The target was an OmpA-like domain-containing protein from Alphaproteobacteria.

Target sequence: MCSSLNQEFVVYFEWDRADLTSQAAAVIDQAVANINGEAGCAPNTVSIAGHTDTSGASAYNQRLSQRRADIVASALASRGIDSSIITEEAKGETDLAKATRDGGGEPLNRRSEVVITVQ

Starting binder sequence: QNLAILIINIRLYRQFLKDNKDDEDEEDEADEGLSEEERERRRKDRRAMKEIAGEQMLQQIKNFLQ

Folding the sequences together gives this model.
């Protein structure tokens, strides 16, 4: 079944940055190797959701979350994933992985969540 | 096929471990001008991110072995 090649992973970012770290690149490289694991199977959909923590203005965080989704989409495209199957969502600070009560920084919230289906 | 992909997963993980062996070698120009408190916070964040990435990569290898 091609769906056994489906990938779900998270790319994390430093505070106020949307740069692809070497750690994130390694996770992406592994995911790409896995989705290419069977001849006759190919990636079908890619969903990327960018997020921030609550340290910053909402409008700024919205734009930052878009940049975080963009860098992951670009990294996948450069590794052979067709851009036409990539859907991006910029969530800003509206969907926290770890709850915080104020404008505090939280590395677990500074992320892009990636889901790749293979058919 | 499956063995080849497992070997690639292991190779990528081993390279990741080599690249992330030293906690102090990841600072860049963005750290210039920061207070020592801010630099220490960034170092802790970087260590946490390395650990999480490693756990994700190790989980992929475990998936092949189950």
């Amino acid at each position: 079944m091609c769906s056994s090649l489906n990938q779900e992973f998270v790319v994390y970012f430093e505070w106020d940055r949307a740069d692809l770290t070497s750690q994130a690149a390694a996770v992406i490289d592994q995911a790409v190797a896995n989705i290419n694991g069977e001849a006759g199977c190919a990636p079908n959909t890619v969903s990327i959701a960018g997020h921030t923590d609550t340290s910053g203005a909402s409008a700024y965080n919205q734009r930052l979350s878009q940049r975080r989704a963009d860098i992951v989409a670009s990294a996948l495209a450069s590794r052979g994933i067709d851009s036409s199957i990539i859907t991006e969502e910029a969530k800003g600070e509206t969907d926290l992985a770890k709850a915080t009560r104020d404008g505090g920084g939280e590395p677990l919230n500074r992320r892009s969540e990636v889901v790749i289906t293979v058919q | 096929q499956n063995l080849a992909i497992l070997i690639i997963n292991i190779r990528l993980y081993r390279q990741f471990l080599k690249d992330n062996k030293d906690d102090e070698d990841e600072e860049d120009e963005a750290d210039e001008g920061l207070s020592e408190e801010e630099r220490e916070r960034r170092r802790k964040d970087r260590r946490a991110m390395k650990e999480i990435a490693g756990e994700q990569m190790l989980q992929q290898i475990k998936n092949f072995l189950q």

All structures and outcomes here came from computation, and no affinity was measured.

## Mutant 1: position 48

Ala48Leu replaced a residue in the binder's third helix that had no steady target contact. The swap was predicted to be beneficial, and this mutant became the reference, the best design so far. Leucine packed against target Pro107 and Leu108, probably covering a hydrophobic patch beyond alanine's reach.

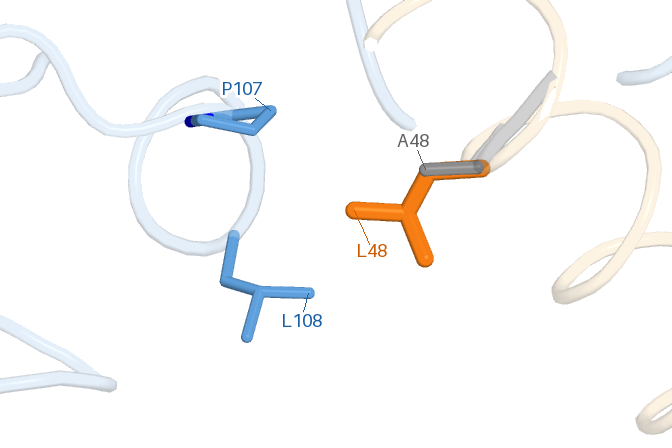
Ala48Leu beside target Pro107 and Leu108, with the old side chain gray, the new one orange and target residues blue. Dashes in these pictures mark polar contacts in a single prediction; the text counts only contacts that most of the models share.

## Mutant 2: position 16

Phe16Ser removed a first-helix ring that lay against target Gln23 and Ala26. It was computed to be strongly unfavorable. No reliable binding pose emerged, suggesting that small, polar serine could not replace the ring's packing surface.

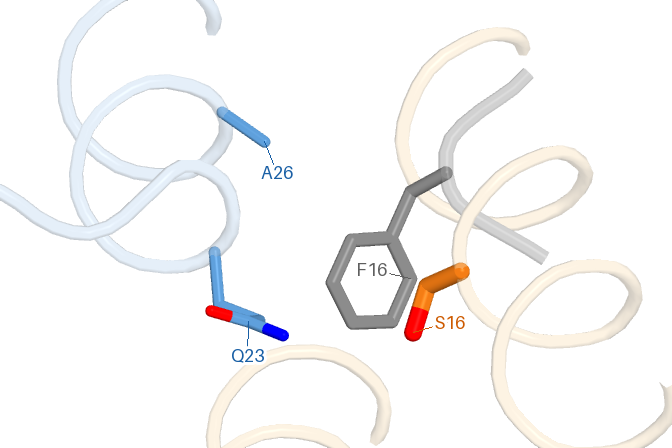
Phe16Ser, laid onto the reference pose, near target Gln23 and Ala26.

## Mutant 3: positions 42 and 48

Arg42Lys changed a residue grazing target Trp15, while Leu48Arg replaced the leucine on target Pro107 and Leu108. The pair was predicted to be strongly deleterious. Lys42 brushed target Glu14. Arg48 kept the proline contact and formed a salt bridge with target Glu106, but lost Leu108 and approached the positive target Lys98. Repulsion and poorer hydrophobic packing may have outweighed the new ion pair.

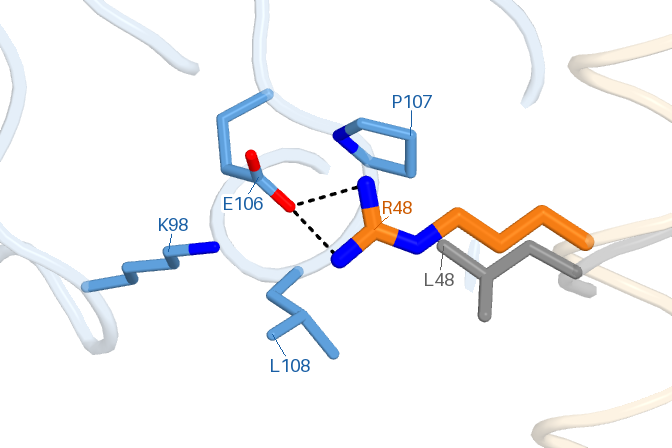
Leu48Arg among target Lys98, Glu106, Pro107 and Leu108.

## Mutant 4: positions 16 and 57

Phe16Tyr added a hydroxyl to the ring on target Gln23 and Ala26. Met57Leu altered a third-helix residue resting on target Ala26, Val27 and Gln30. Together they were computed to be unfavorable. Both new residues kept the old partners, so the contacts did not explain the decline.

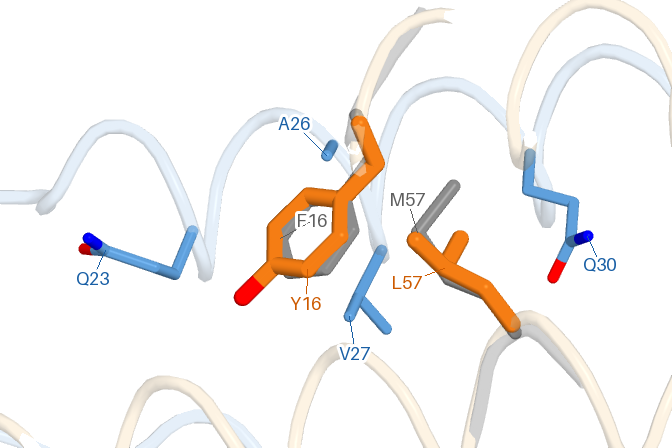
Phe16Tyr and Met57Leu against target Gln23, Ala26, Val27 and Gln30.

## Mutant 5: positions 29, 48, 57 and 60

Glu29Asp, at a position without steady target contact, accompanied Leu48Gln and Met57Leu at the packing sites just described. Gln60Tyr replaced an amide hydrogen-bonded to target Gln7 and Asn34. The combination was predicted to be severely deleterious and gave no dependable pose. A polar group at 48 or a bulky ring at 60 could have contributed, but neither was isolated.

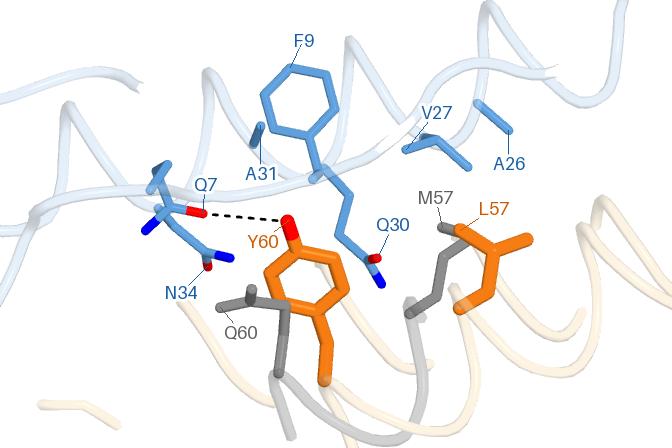
Met57Leu and Gln60Tyr near target Gln7, Ala26, Val27, Gln30 and Asn34.

## Mutant 6: position 48

Leu48Met varied only the side chain covering target Pro107 and Leu108. Its effect was predicted to be neutral, and the reference stayed. Methionine reached the same residues, suggesting that the patch needed nonpolar bulk more than an exact shape.

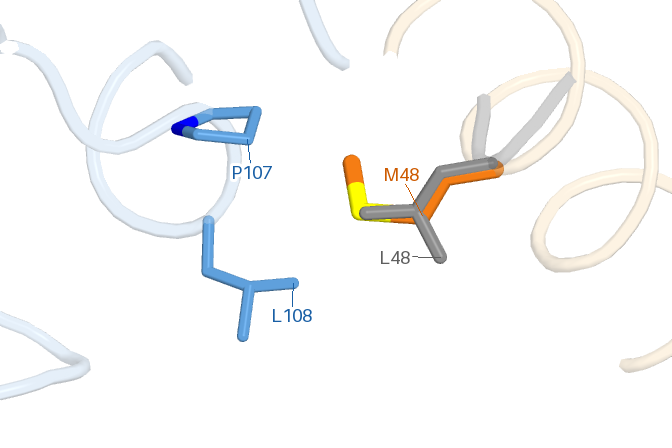
Leu48Met beside target Pro107 and Leu108.

## Mutant 7: position 28

Asp28Asn removed a second-helix charge that only skimmed target Arg17. This swap was computed to be neutral and was not kept. Asparagine found no steady partner, and the marginal contact had apparently contributed little.

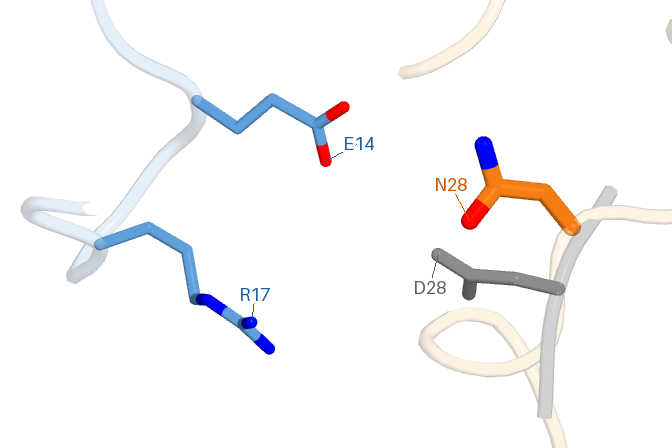
Asp28Asn near target Glu14 and Arg17.

## Mutant 8: positions 21 and 64

Lys21Pro changed a loop residue with no steady target contact, and Phe64Ile a third-helix residue by then only grazing target Asn34. The pair was computed to be favorable and became the reference. Neither position gained a partner. Elsewhere, binder Glu26 gained a hydrogen bond to target Gln23, binder Gln60 lost its bond to target Gln7, and binder Asp28 approached the like-charged target Glu14. Proline may have stiffened the loop, but the contacts offered no clear explanation.

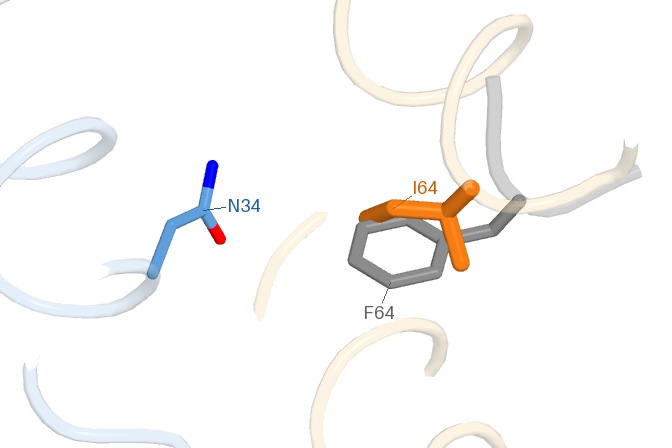
Phe64Ile beside target Asn34.

## Mutant 9: positions 42 and 50

Arg42Thr shortened the residue skimming target Trp15, and Lys50Val replaced one packed against target Gln23. The predicted effect was neutral, leaving the reference in place. Thr42 had no steady contact, while Val50 still met the glutamine, although binder Asn20 and Glu26 lost their hydrogen bonds to it. Neither positive charge seemed essential.

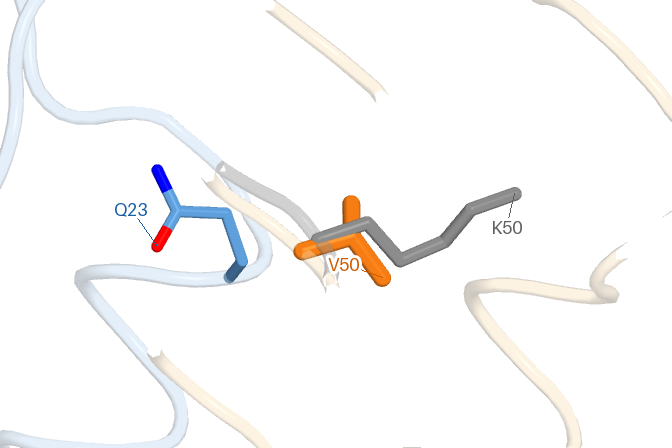
Lys50Val beside target Gln23.

## Mutant 10: positions 9, 12, 42 and 57

Asn9Leu removed a first-helix amide hydrogen-bonded to target Gln30 and Asn34. Leu12Phe and Met57Phe enlarged residues packed against that same glutamine, and Arg42Lys altered the light contact with target Trp15. The set was computed to be highly unfavorable, with no credible pose. Leucine could not supply the amide's hydrogen bonds, and the added rings may have crowded the target helix.

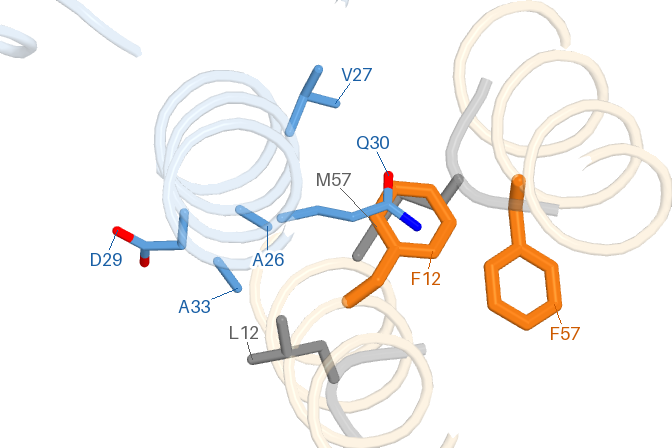
Leu12Phe and Met57Phe, laid onto the reference pose, near target Ala26, Asp29 and Gln30.

## Mutant 11: positions 28 and 49

Asp28Thr replaced an acid that now formed a salt bridge with target Arg17 while lying near target Glu14. Met49Tyr changed a third-helix residue nestled against target Tyr12, Phe13 and Glu14. The mutant was predicted to be strongly deleterious. Its pose was uncertain; a rigid ring may have fitted poorly where methionine could bend, though the swaps were not separated.

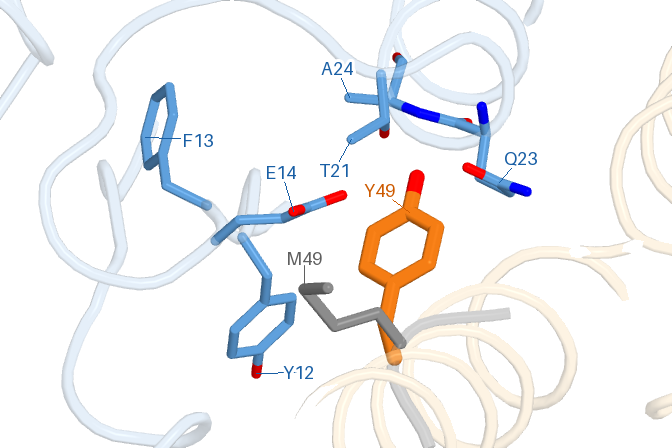
Met49Tyr, laid onto the reference pose, near target Tyr12, Phe13 and Glu14.

## Mutant 12: positions 1, 26, 50 and 57

Gln1Lys altered the terminus brushing target Gly37 and Glu38. Glu26Asp and Lys50Leu changed partners of target Gln23, and Met57Asp replaced the methionine on target Ala26 and Gln30. These swaps were computed to be very unfavorable, and no trustworthy pose was found. Burying aspartate's charge at a packing site was one plausible cause.

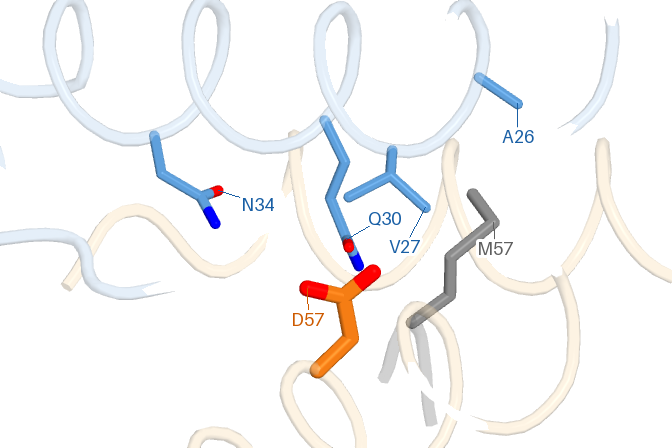
Met57Asp, laid onto the reference pose, near target Ala26, Val27, Gln30 and Asn34.

## Mutant 13: positions 28, 30, 46 and 64

Asp28Glu and Ala30Trp changed second-helix neighbors of target Arg17. Arg46Tyr replaced the salt-bridge partner of target Glu14, and Ile64Leu the residue grazing target Asn34. The combination was predicted to be deleterious. Glu28 and Leu64 lacked steady contacts, while Trp30 and Tyr46 merely brushed target Glu14 and Gln23, respectively. Binder Arg42 took over the bridge to Glu14, perhaps without making up for the lost contacts.

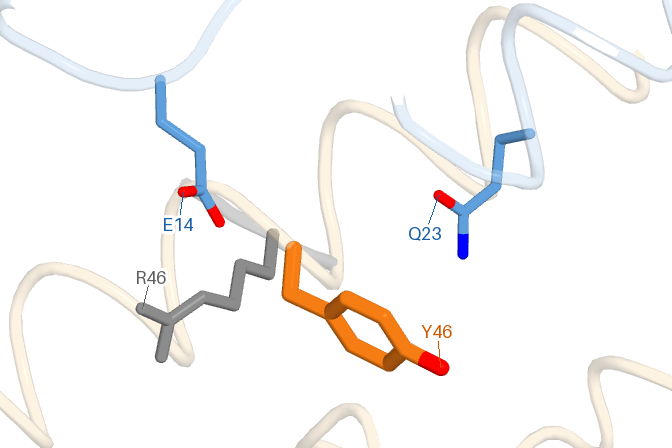
Arg46Tyr near target Glu14 and Gln23.

## Mutant 14: positions 8 and 56

Ile8Phe enlarged a first-helix residue just reaching target Ala33. Gln56Arg replaced a third-helix amide hydrogen-bonded to the backbone of target Val10. The computed outcome was strongly unfavorable. Phe8 packed on the alanine, and Arg56 hydrogen-bonded to target Gln7 and the Glu8 backbone while packing on target Phe9 and Val27. The Val10 bond was gone, however, hinting that glutamine's fit to the strand mattered more than these additions.

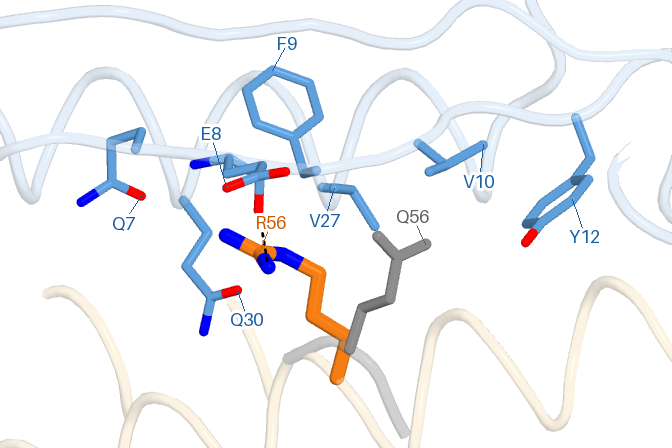
Gln56Arg among target Gln7, Glu8, Phe9, Val10 and Val27.

## Mutant 15: positions 5, 24, 28 and 51

Ile5Leu reshaped a first-helix residue resting on target Gly37, and Asp28Ile removed the acid between target Glu14 and Arg17. Glu24Asp and Glu51Lys changed residues without steady target contacts. The set was predicted to be beneficial and became the reference. Leu5 packed on target Asn34 as well as Gly37, while the other new residues had no steady partners. Binder Asn20 shifted to hydrogen-bond with target Ser22 and the Gln23 backbone. Better packing or relief of repulsion from Glu14 may have helped, but no single swap could be credited.

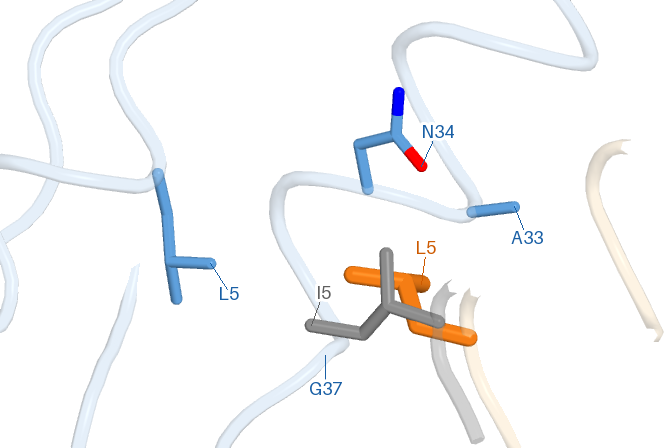
Ile5Leu beside target Ala33, Asn34 and Gly37.

## Mutant 16: positions 45, 46, 56 and 64

Asp45Asn and Arg46Asn neutralized the salt-bridge partners of target Arg110 and Glu14, respectively. Gln56Ile removed the amide bonded to the target Val10 backbone, and Ile64Tyr enlarged the residue near target Asn34. Together they were predicted to be severely deleterious. No convincing pose remained, possibly because several polar anchors disappeared at once.

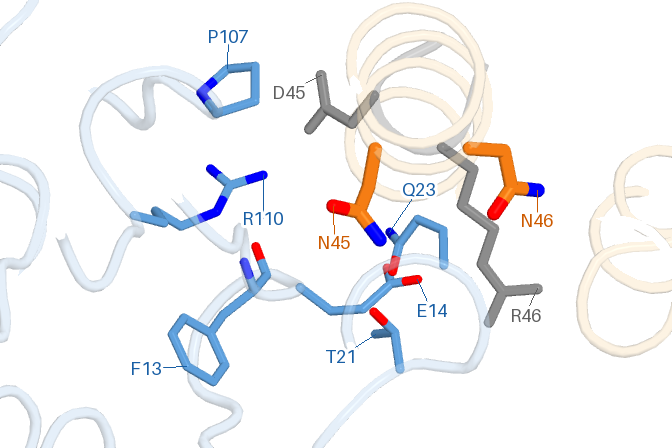
Asp45Asn and Arg46Asn, laid onto the reference pose, near target Glu14, Pro107 and Arg110.

## What the predictions favored

The best design was mutant 15, carrying Ile5Leu, Lys21Pro, Glu24Asp, Asp28Ile, Ala48Leu, Glu51Lys and Phe64Ile. It was computed to be far more favorable than the start, with a confidently modelled interface.

Final binder sequence: QNLALLIINIRLYRQFLKDNPDDDDEEIEADEGLSEEERERRRKDRRLMKKIAGEQMLQQIKNILQ

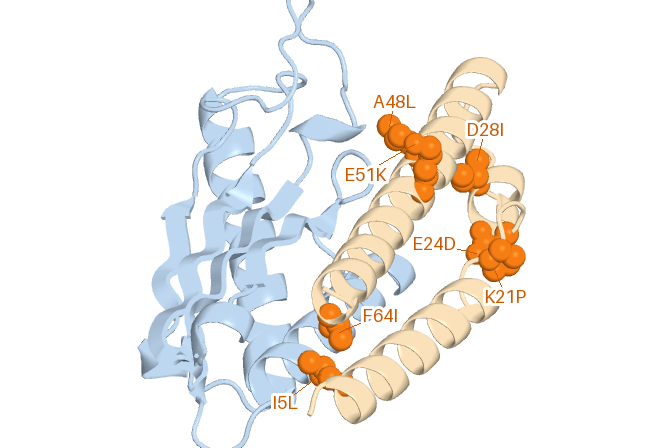
The final complex, with the target pale blue, the binder pale orange and side chains differing from the start as orange spheres.

The predictions favored nonpolar packing at several sites. Single swaps supported leucine or methionine at binder position 48, by target Pro107 and Leu108, and phenylalanine over serine at 16, against target Gln23 and Ala26. Binder Leu5, Leu12 and Met57 also lined that target helix, while binder Met49 and Ile52 covered target Tyr12.

The favored polar contacts rested on less direct evidence. Binder Asn9 bonded to target Gln30 and Asn34, binder Asn20 to target Ser22 and Gln23, and binder Gln56 to the target Val10 backbone. Binder Glu27, Asp45 and Arg46 complemented the charges of target Arg17, Arg110 and Glu14, respectively.

Mutants with a polar or charged residue at 48, a replacement for Met49, Gln56 or Met57, or lost charges at 45 and 46 were all predicted to fare worse, though always alongside other swaps. The models thus favored keeping those side chains and avoiding added charge or bulky rings where flexible nonpolar residues already fitted.